Changing a minibinder against a PucR helix-turn-helix protein

The target is the PucR C-terminal helix-turn-helix domain-containing protein from Actinomycetes.

Target sequence: MLSMGISTVAKGACELPRAYQEARAALDLVPSGGGVAALPRLSPFDYLALHADDLARQLVDPRVRKLLEEDRRRGDTLAATIRAFVEADLNLRLAADRLRVHHNTAHYRLRRIEERSGRNPRRIADLLELLVALAIRDGAGEGGAGQ

Starting binder sequence: SKEILKELEEAVKLVKEYEPYFEVEGEPPKTEEDKQYLTFILKSEKKEVSLSGDAYDPDLALEQLNKKFLEAN

Co-folded model of the target and the binder:
Amino acid sequence: MLSMGISTVAKGACELPRAYQEARAALDLVPSGGGVAALPRLSPFDYLALHADDLARQLVDPRVRKLLEEDRRRGDTLAATIRAFVEADLNLRLAADRLRVHHNTAHYRLRRIEERSGRNPRRIADLLELLVALAIRDGAGEGGAGQ
Amino acid sequence: SKEILKELEEAVKLVKEYEPYFEVEGEPPKTEEDKQYLTFILKSEKKEVSLSGDAYDPDLALEQLNKKFLEAN
């Protein structure tokens, strides 16, 4: 059972102490079962979500938390829709195609999210709230390794 | 102890297994300031070792290090 943490690129030997600290931090992100964590492939967003403290968790809107917890038990359909929507640069038709659902189904899911959480995924501020909450939920499971 | 020496030999073997991927498909740096280091720490249940290598192409080296690790483990 082997774990590996990889630093960002260091230009010149003077950066090696920093690079070592980065590799150590990446190693600490590896699940107890082993694996690789490479900082060059880890977004700042994902890093921050993995390190969310108790206050950050308390600041998550309770309606959003409840929505996402219920969604996880029901197969993560709404979470998948949120991710596809973001990956499609907020183009819902493209997101629906990638999810292999009808456009109307994707519309319904976004409305469902808003009704249950008070957050409109088409508004960037609300979408950020949903994305942060989702990343915190997935990181708290300890098996939430980066994709 | 004598077990410590064996563990060190095994760690060196692991490092040497990954070391060649730093020089894949790139140009050697012309000066020390142009060197692009990747640093990794390998940890097993009992020991850890670190390696910093001048990566000729850091993105490719990273990709191949990651792929090799997952294939071997």
């Amino acid at each position: 059972m082997l774990s590996m943490g990889i630093s960002t690129v260091a230009k010149g030997a003077c950066e090696l102490p920093r690079a070592y600290q980065e590799a150590r931090a990446a190693l600490d992100l590896v699940p107890s079962g082993g694996g690789v964590a490479a900082l060059p492939r880890l977004s700042p967003f994902d890093y921050l979500a993995l390190h969310a403290d108790d206050l950050a968790r308390q600041l998550v809107d309770p309606r959003v938390r409840k929505l996402l917890e219920e969604d996880r038990r029901r197969g993560d359909t709404l979470a998948a829709t949120i991710r596809a929507f973001v990956e499609a640069d907020l183009n819902l038709r493209l997101a629906a195609d990638r999810l292999r659902v009808h456009h109307n189904t994707a519309h319904y899911r976004l409305r469902r999210i808003e009704e249950r959480s008070g957050r409109n995924p088409r508004r960037i501020a609300d979408l950020l709230e949903l994305l942060v909450a989702l990343a915190i939920r997935d990181g708290a499971g300890e098996g939430g390794a980066g994709q | 102890s004598k077990e410590i020496l064996k563990e060190l030999e095994e760690a060196v073997k692991l490092v040497k297994e990954y070391e060649p991927y730093f020089e894949v498909e790139g140009e050697p740096p012309k000066t020390e300031e142009d060197k692009q280091y990747l640093t990794f720490i390998l940890k097993s249940e009992k020991k850890e070792v670190s390696l910093s290598g001048d990566a000729y192409d850091p993105d490719l080296a990273l990709e191949q290090l990651n792929k090799k690790f997952l294939e071997a483990n």

Every structure here is computed, and every statement about binding is inferred from those structures rather than measured.

Next to the starting binder, which serves as the parent sequence, the Y18W variant is predicted to bind about equally well. In the binder's first helix, Y18 makes no lasting contact with the target, while the larger tryptophan reaches target M4. This added hydrophobic contact brings no evident gain, and the change is not kept.

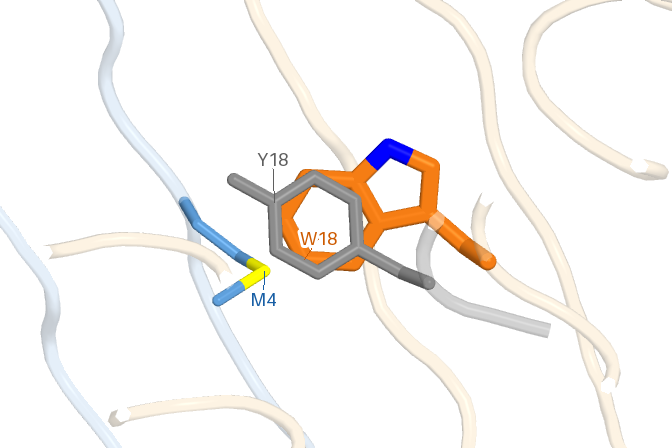
Y18W beside target M4, with the old side chain in gray, the new one in orange and the target in blue. In every panel, a dashed line is a polar contact in that particular model; some don't hold up in repeat predictions, and the text doesn't count them.

E32K + I41M + L65F seems to hurt predicted binding severely. The variant cannot be placed reliably on the target, so only the old contacts offer clues. Binder I41, in the first strand, forms a backbone hydrogen bond with target G5 and nestles among Y20, A23, R24 and L27, whereas loop residue E32 and second-helix residue L65 only graze the target. A flexible methionine may fill that site less well than a branched isoleucine, but any of the changes could be responsible.

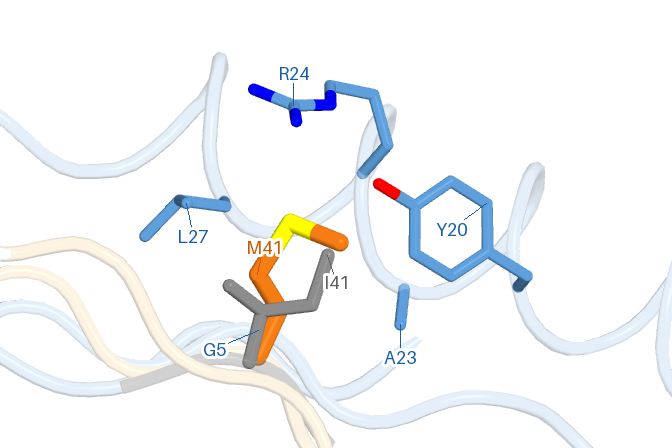
I41M with target G5, Y20, A23, R24 and L27.

With K43W, predicted binding improves. At this first-strand position, lysine and tryptophan both form a backbone hydrogen bond with target S3 and lie against L27, which the broad ring may cover better. The binder's helices also appear to shift: E7 and L8 gain target L2 and L14 gains V36, while P58 leaves V9 and L62 leaves I6 and P40. This variant becomes the parent sequence.

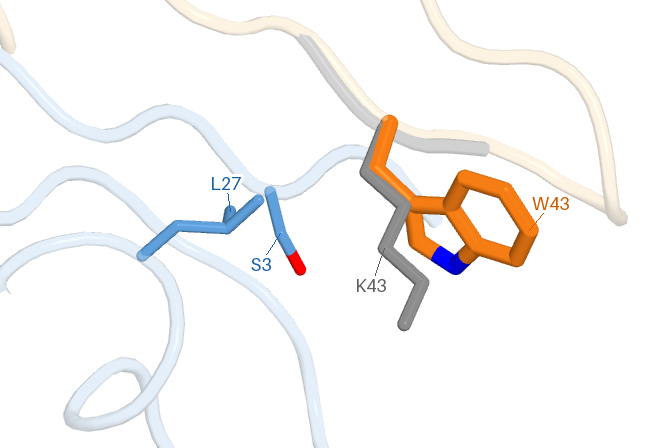
K43W with target S3 and L27.

When Y18W is set against the new parent sequence, the predicted advantage lies heavily with the parent. Here binder Y18 hydrogen-bonds to the backbone of target V36 and touches V36, A38 and R41. With tryptophan, no dependable complex emerges. The bulkier ring may not fit the arrangement that accompanies W43, so a change tolerated in one background can be costly in another.

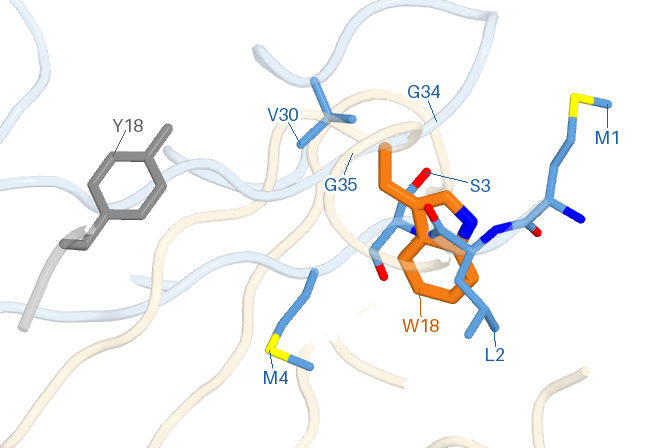
Y18W, overlaid on the earlier design's pose, with target M1, L2, S3, M4, V30, G34 and G35.

Compared with the parent sequence, Q36G + E48K + L62V is expected to bind far worse. Glycine gives up most of the contact that first-strand Q36 makes with target V9 and K11, and the shorter V62 no longer reaches target M4. In the binder's second strand, E48K replaces a salt bridge to target R24 with a like charge. Each is a plausible cost, and new contacts elsewhere do not appear to compensate.

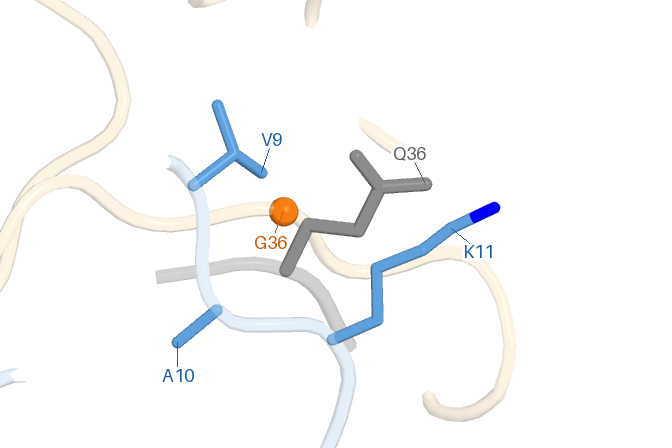
Q36G with target V9, A10 and K11.

W43M appears to do great harm to modelled binding. Methionine keeps both the backbone bond to target S3 and the contact with L27, so the local contacts do not explain the drop. Farther away, binder E7 and L8 lose target L2, L14 moves from V36 to L2, and P58 returns to V9. This partly undoes the shift seen with K43W, suggesting that position 43 influences how the whole binder sits.

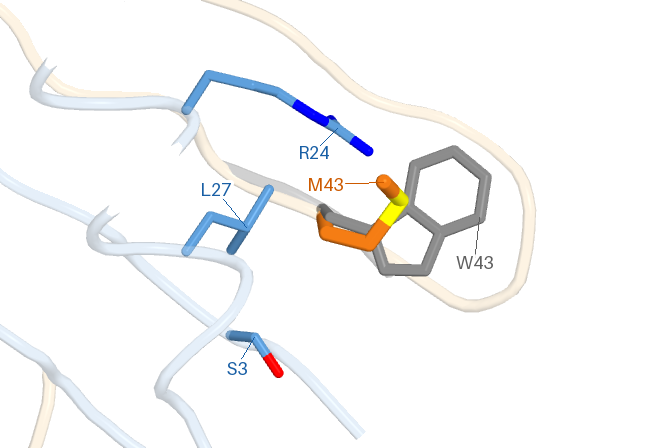
W43M with target S3, R24 and L27.

For L8N + T39F + A55I, computed binding worsens sharply. The polar N8 loses the hydrophobic contact that leucine makes with target L2, and I55, in a binder loop, only brushes V9, where alanine sits closely. In the first strand, F39 retains the threonine's hydrogen bonds to target S7 and its contacts with A19, Y20 and A23. A ring may crowd that spot, though its effect cannot be separated from the others.

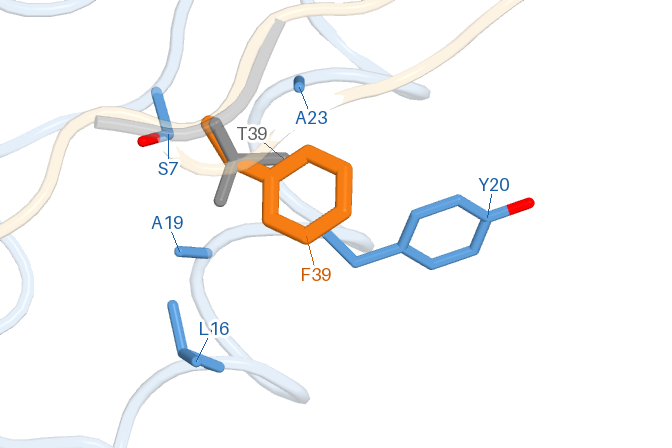
T39F with target S7, L16, A19, Y20 and A23.

Between T39S + S44L + F69L and the parent sequence, the prediction strongly favors the parent. The variant has no trustworthy docked structure. Serine removes the methyl group of binder T39, which lies against the target helix. Leucine cannot reproduce a side-chain hydrogen bond from loop residue S44 to the backbone of target M1, and F69L shrinks a second-helix contact with target L2. These losses may add up.

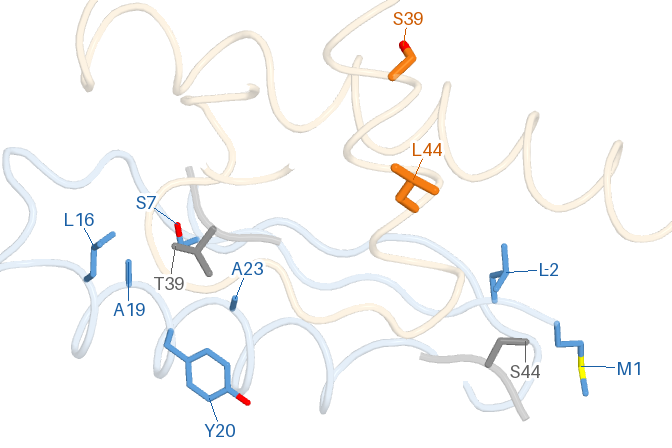
T39S and S44L, overlaid on the earlier design's pose, with target M1, L2, S7, L16, A19, Y20 and A23.

Relative to the parent sequence, E33Y + K35E + L62T is predicted to bind much more weakly, and its position on the target is uncertain. In the parent's loop, E33 skims target G12 and K35 bonds to it through the backbone, which glutamate could also do in principle. Binder L62 rests against target M4, so a small polar threonine might weaken that contact or the binder's own core. The cause remains open.

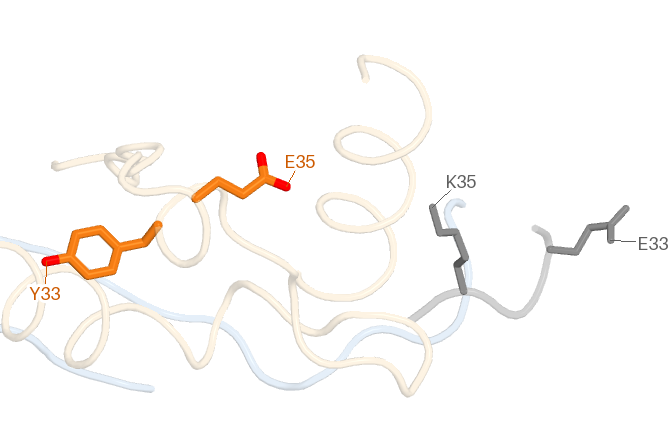
K35E and E33Y, overlaid on the earlier design's pose, with no target residue close enough to draw.

E17I + F22W + S50E seems to hurt predicted binding. In the binder's first helix, I17 loses a faint contact with target R41, and W22 meets target I6 less closely than phenylalanine does, despite its size. Second-strand E50 still touches target Y20, as serine does. The larger ring may fit poorly, but no change is isolated here.

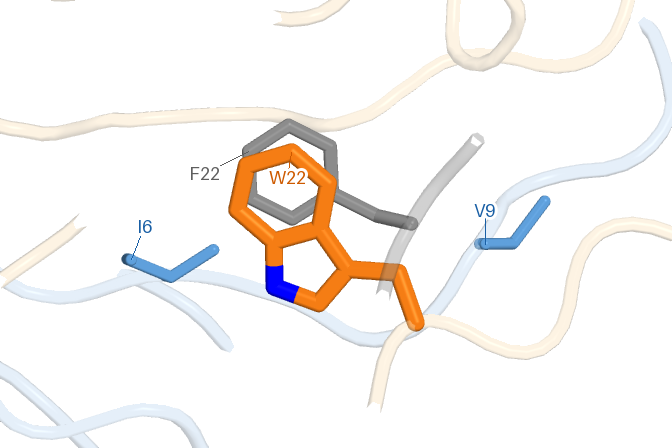
F22W with target I6 and V9.

With D34S + L42A + F69S, modelled binding worsens. Binder loop position 34 stays clear of the target either way. First-strand L42 lies against target L2 and M4, which alanine can only graze, and S69 gives up the phenylalanine's contact with L2. Binder L8 loses L2 as well. Stripping hydrophobic cover from this end of the target strand is a likely explanation.

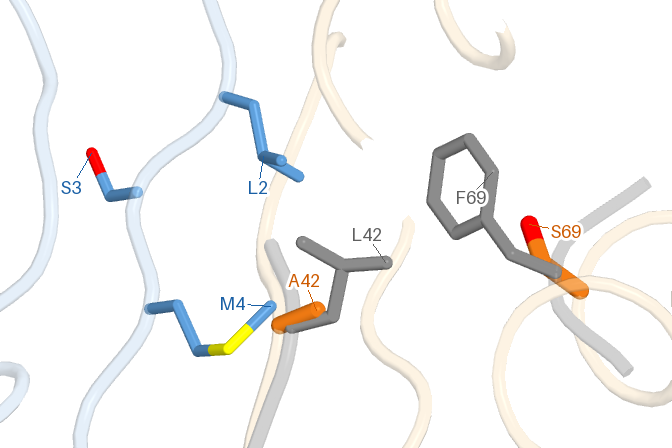
L42A and F69S with target L2, S3 and M4.

D34N against the parent sequence is roughly a tie in predicted binding. Neither aspartate nor asparagine engages the target from this loop, so the charge appears dispensable. A salt bridge forms between binder E25 and target K11 without an evident benefit, and the parent sequence stays.

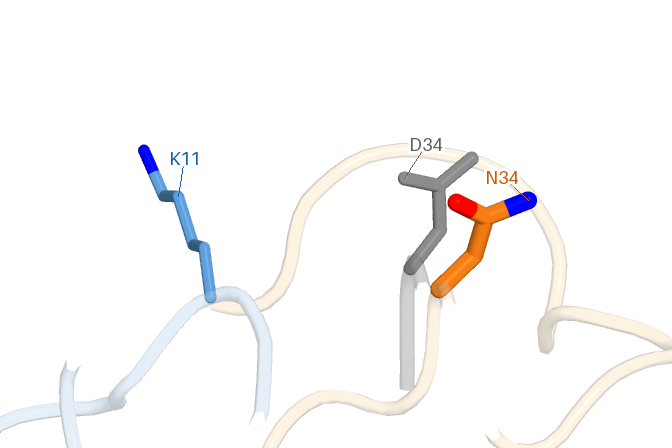
D34N with target K11.

Beside the parent sequence, the F22V variant is expected to bind about as well. Valine loses the ring's contact with target I6 and just brushes V9, while binder Y18 loses its hydrogen bond and its contacts with target V36 and A38. These first-helix contacts therefore seem not to be essential. The change is not carried forward.

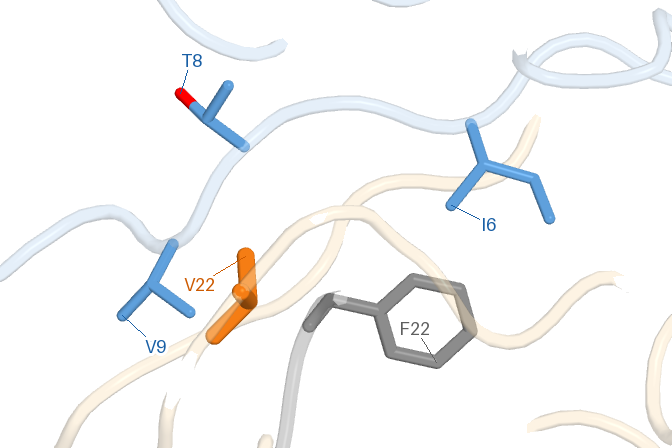
F22V with target I6, T8 and V9.

F40V seems to damage computed binding badly. In the binder's first strand, valine still touches target I6 and even adds M4, while binder Y18 and F22 lose contacts much as they do with the harmless F22V. The contacts alone thus do not account for the result. The phenylalanine may supply bulk that supports the binder's helices against its strand.

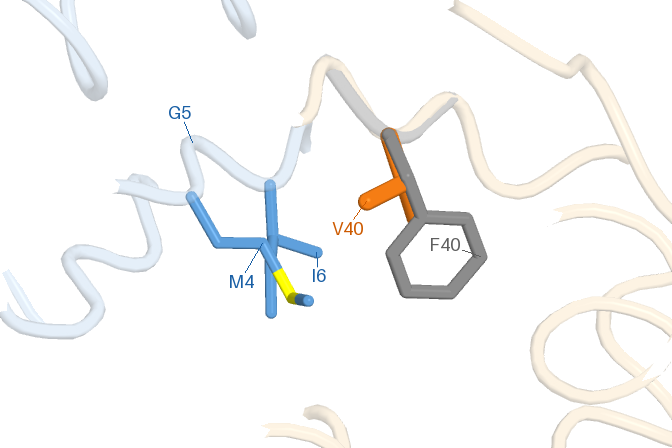
F40V with target M4, G5 and I6.

In the case of Y37F + L42F + E48D, predicted binding falls steeply, and no reliable complex is found. In the parent, first-strand Y37 forms a backbone bond with target A10 and lies against G12 and L16, L42 covers target L2 and M4, and E48 pairs with R24. The changes respectively remove a hydroxyl, add bulk and shorten the acid's reach. Although each looks conservative, the combination is poorly tolerated.

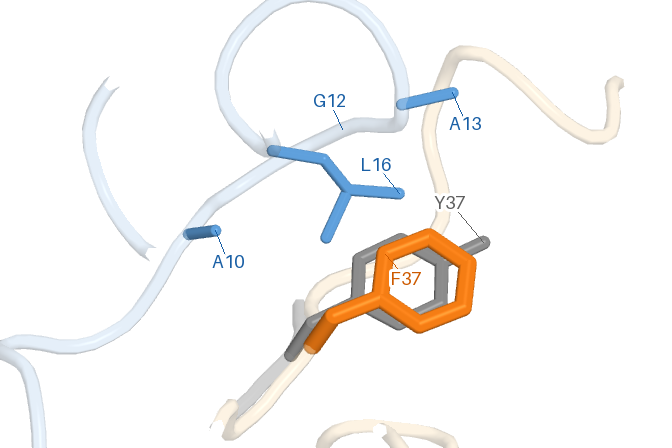
Y37F with target A10, G12, A13 and L16.

Y18S and the parent sequence come out about even in predicted binding. Serine gives up the tyrosine's hydrogen bond to target V36 and its contacts with V36, A38 and R41. As with F22V, visible contacts from the binder's first helix disappear at little apparent cost. The parent sequence is retained.

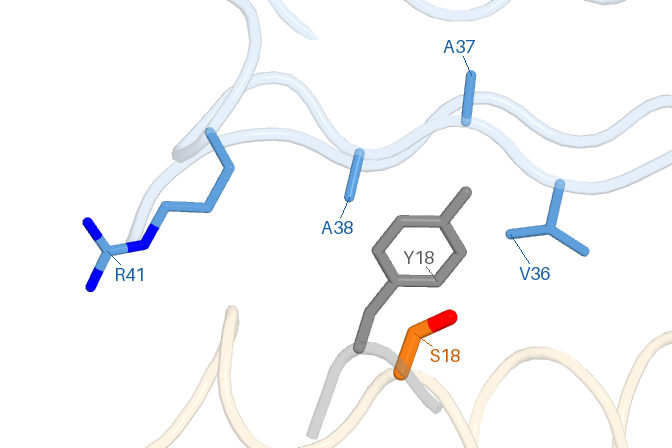
Y18S with target V36, A37, A38 and R41.

Next to the parent sequence, Q36M + T39W + F69V is modelled to bind far worse. Binder M36 preserves the contacts with target V9 and K11. W39 keeps the bonds to target S7 and adds one to the backbone of L16, its ring touching L16 in place of A23. Meanwhile, V69 loses target L2 and binder L62 loses M4. Crowding at 39 or lost hydrophobic cover could outweigh the new bond.

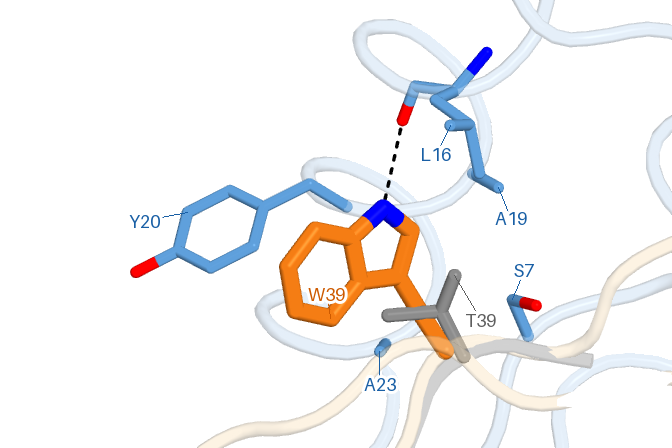
T39W with target S7, L16, A19, Y20 and A23.

L65M appears to weaken predicted binding. From the binder's second helix, leucine sits against target M4, whereas methionine makes no persistent contact. Since this is the only change, it suggests that shape matters here as well as hydrophobicity, with the branched side chain fitting better than the flexible one.

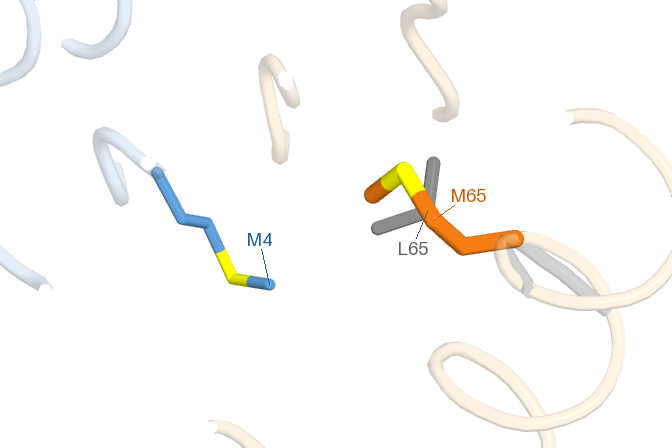
L65M with target M4.

With Y18W + W43K + P58I, predicted binding improves. Binder W18 loses the tyrosine's hydrogen bond but touches target V36, A38 and R41 and reaches G146. The restored K43 keeps the backbone bond to target S3 and the contact with L27, and binder E7 gains a hydrogen bond to the backbone of target L2. Neither proline nor isoleucine at second-helix position 58 holds a contact with the target. All three changes are kept.

This sequence differs from the first Y18W variant, which only ties with the start, by P58I alone. That points to an indirect benefit from I58, at least alongside W18 and K43, perhaps through the stability or placement of the second helix.

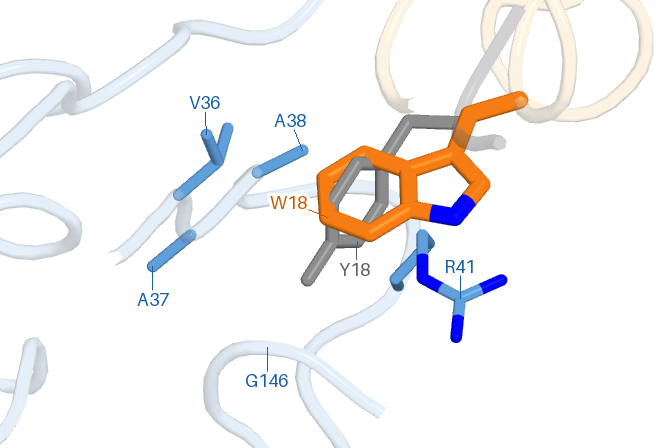
Y18W with target V36, A37, A38, R41 and G146.

This last variant is the best overall. Its net changes are Y18W + P58I, its modelled interface is confident, and it is predicted to bind far better than the starting binder.

Final binder sequence: SKEILKELEEAVKLVKEWEPYFEVEGEPPKTEEDKQYLTFILKSEKKEVSLSGDAYDIDLALEQLNKKFLEAN

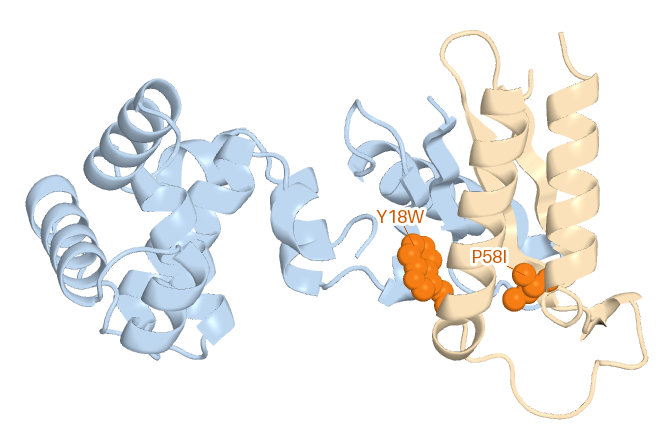
The whole final complex, with the target in pale blue, the binder in pale orange and side chains that differ from the start as orange spheres.

For this target, the predictions favor a binder strand that pairs with the target's exposed strand and adjoining loop. Binder K35, Y37, T39, I41 and K43 form backbone bonds to target G12, A10, S7, G5 and S3, respectively. Against the target helix, the favored side chains are tyrosine at 37, a compact threonine at 39 and a branched isoleucine at 41, with glutamate at 48 to meet target R24. Support for these comes from contacts and combined changes, so their individual weights are uncertain. Position 43 can be lysine or tryptophan depending on the background, while methionine fares poorly.

On the strand's other face, the predictions favor hydrophobic cover for target L2, M4 and I6, supplied by binder L8, F40, L42 and F69, together with leucine at 65. Binder positions 18, 22 and 34 tolerate some changes, but tryptophan at 18 is favored only in the company of K43 and I58. The models argue against shrinking F40, swapping L65 for methionine or combining W18 with W43. More tentatively, they discourage large rings at 39, a positive charge at 48 and small or polar replacements for the residues that cover target L2.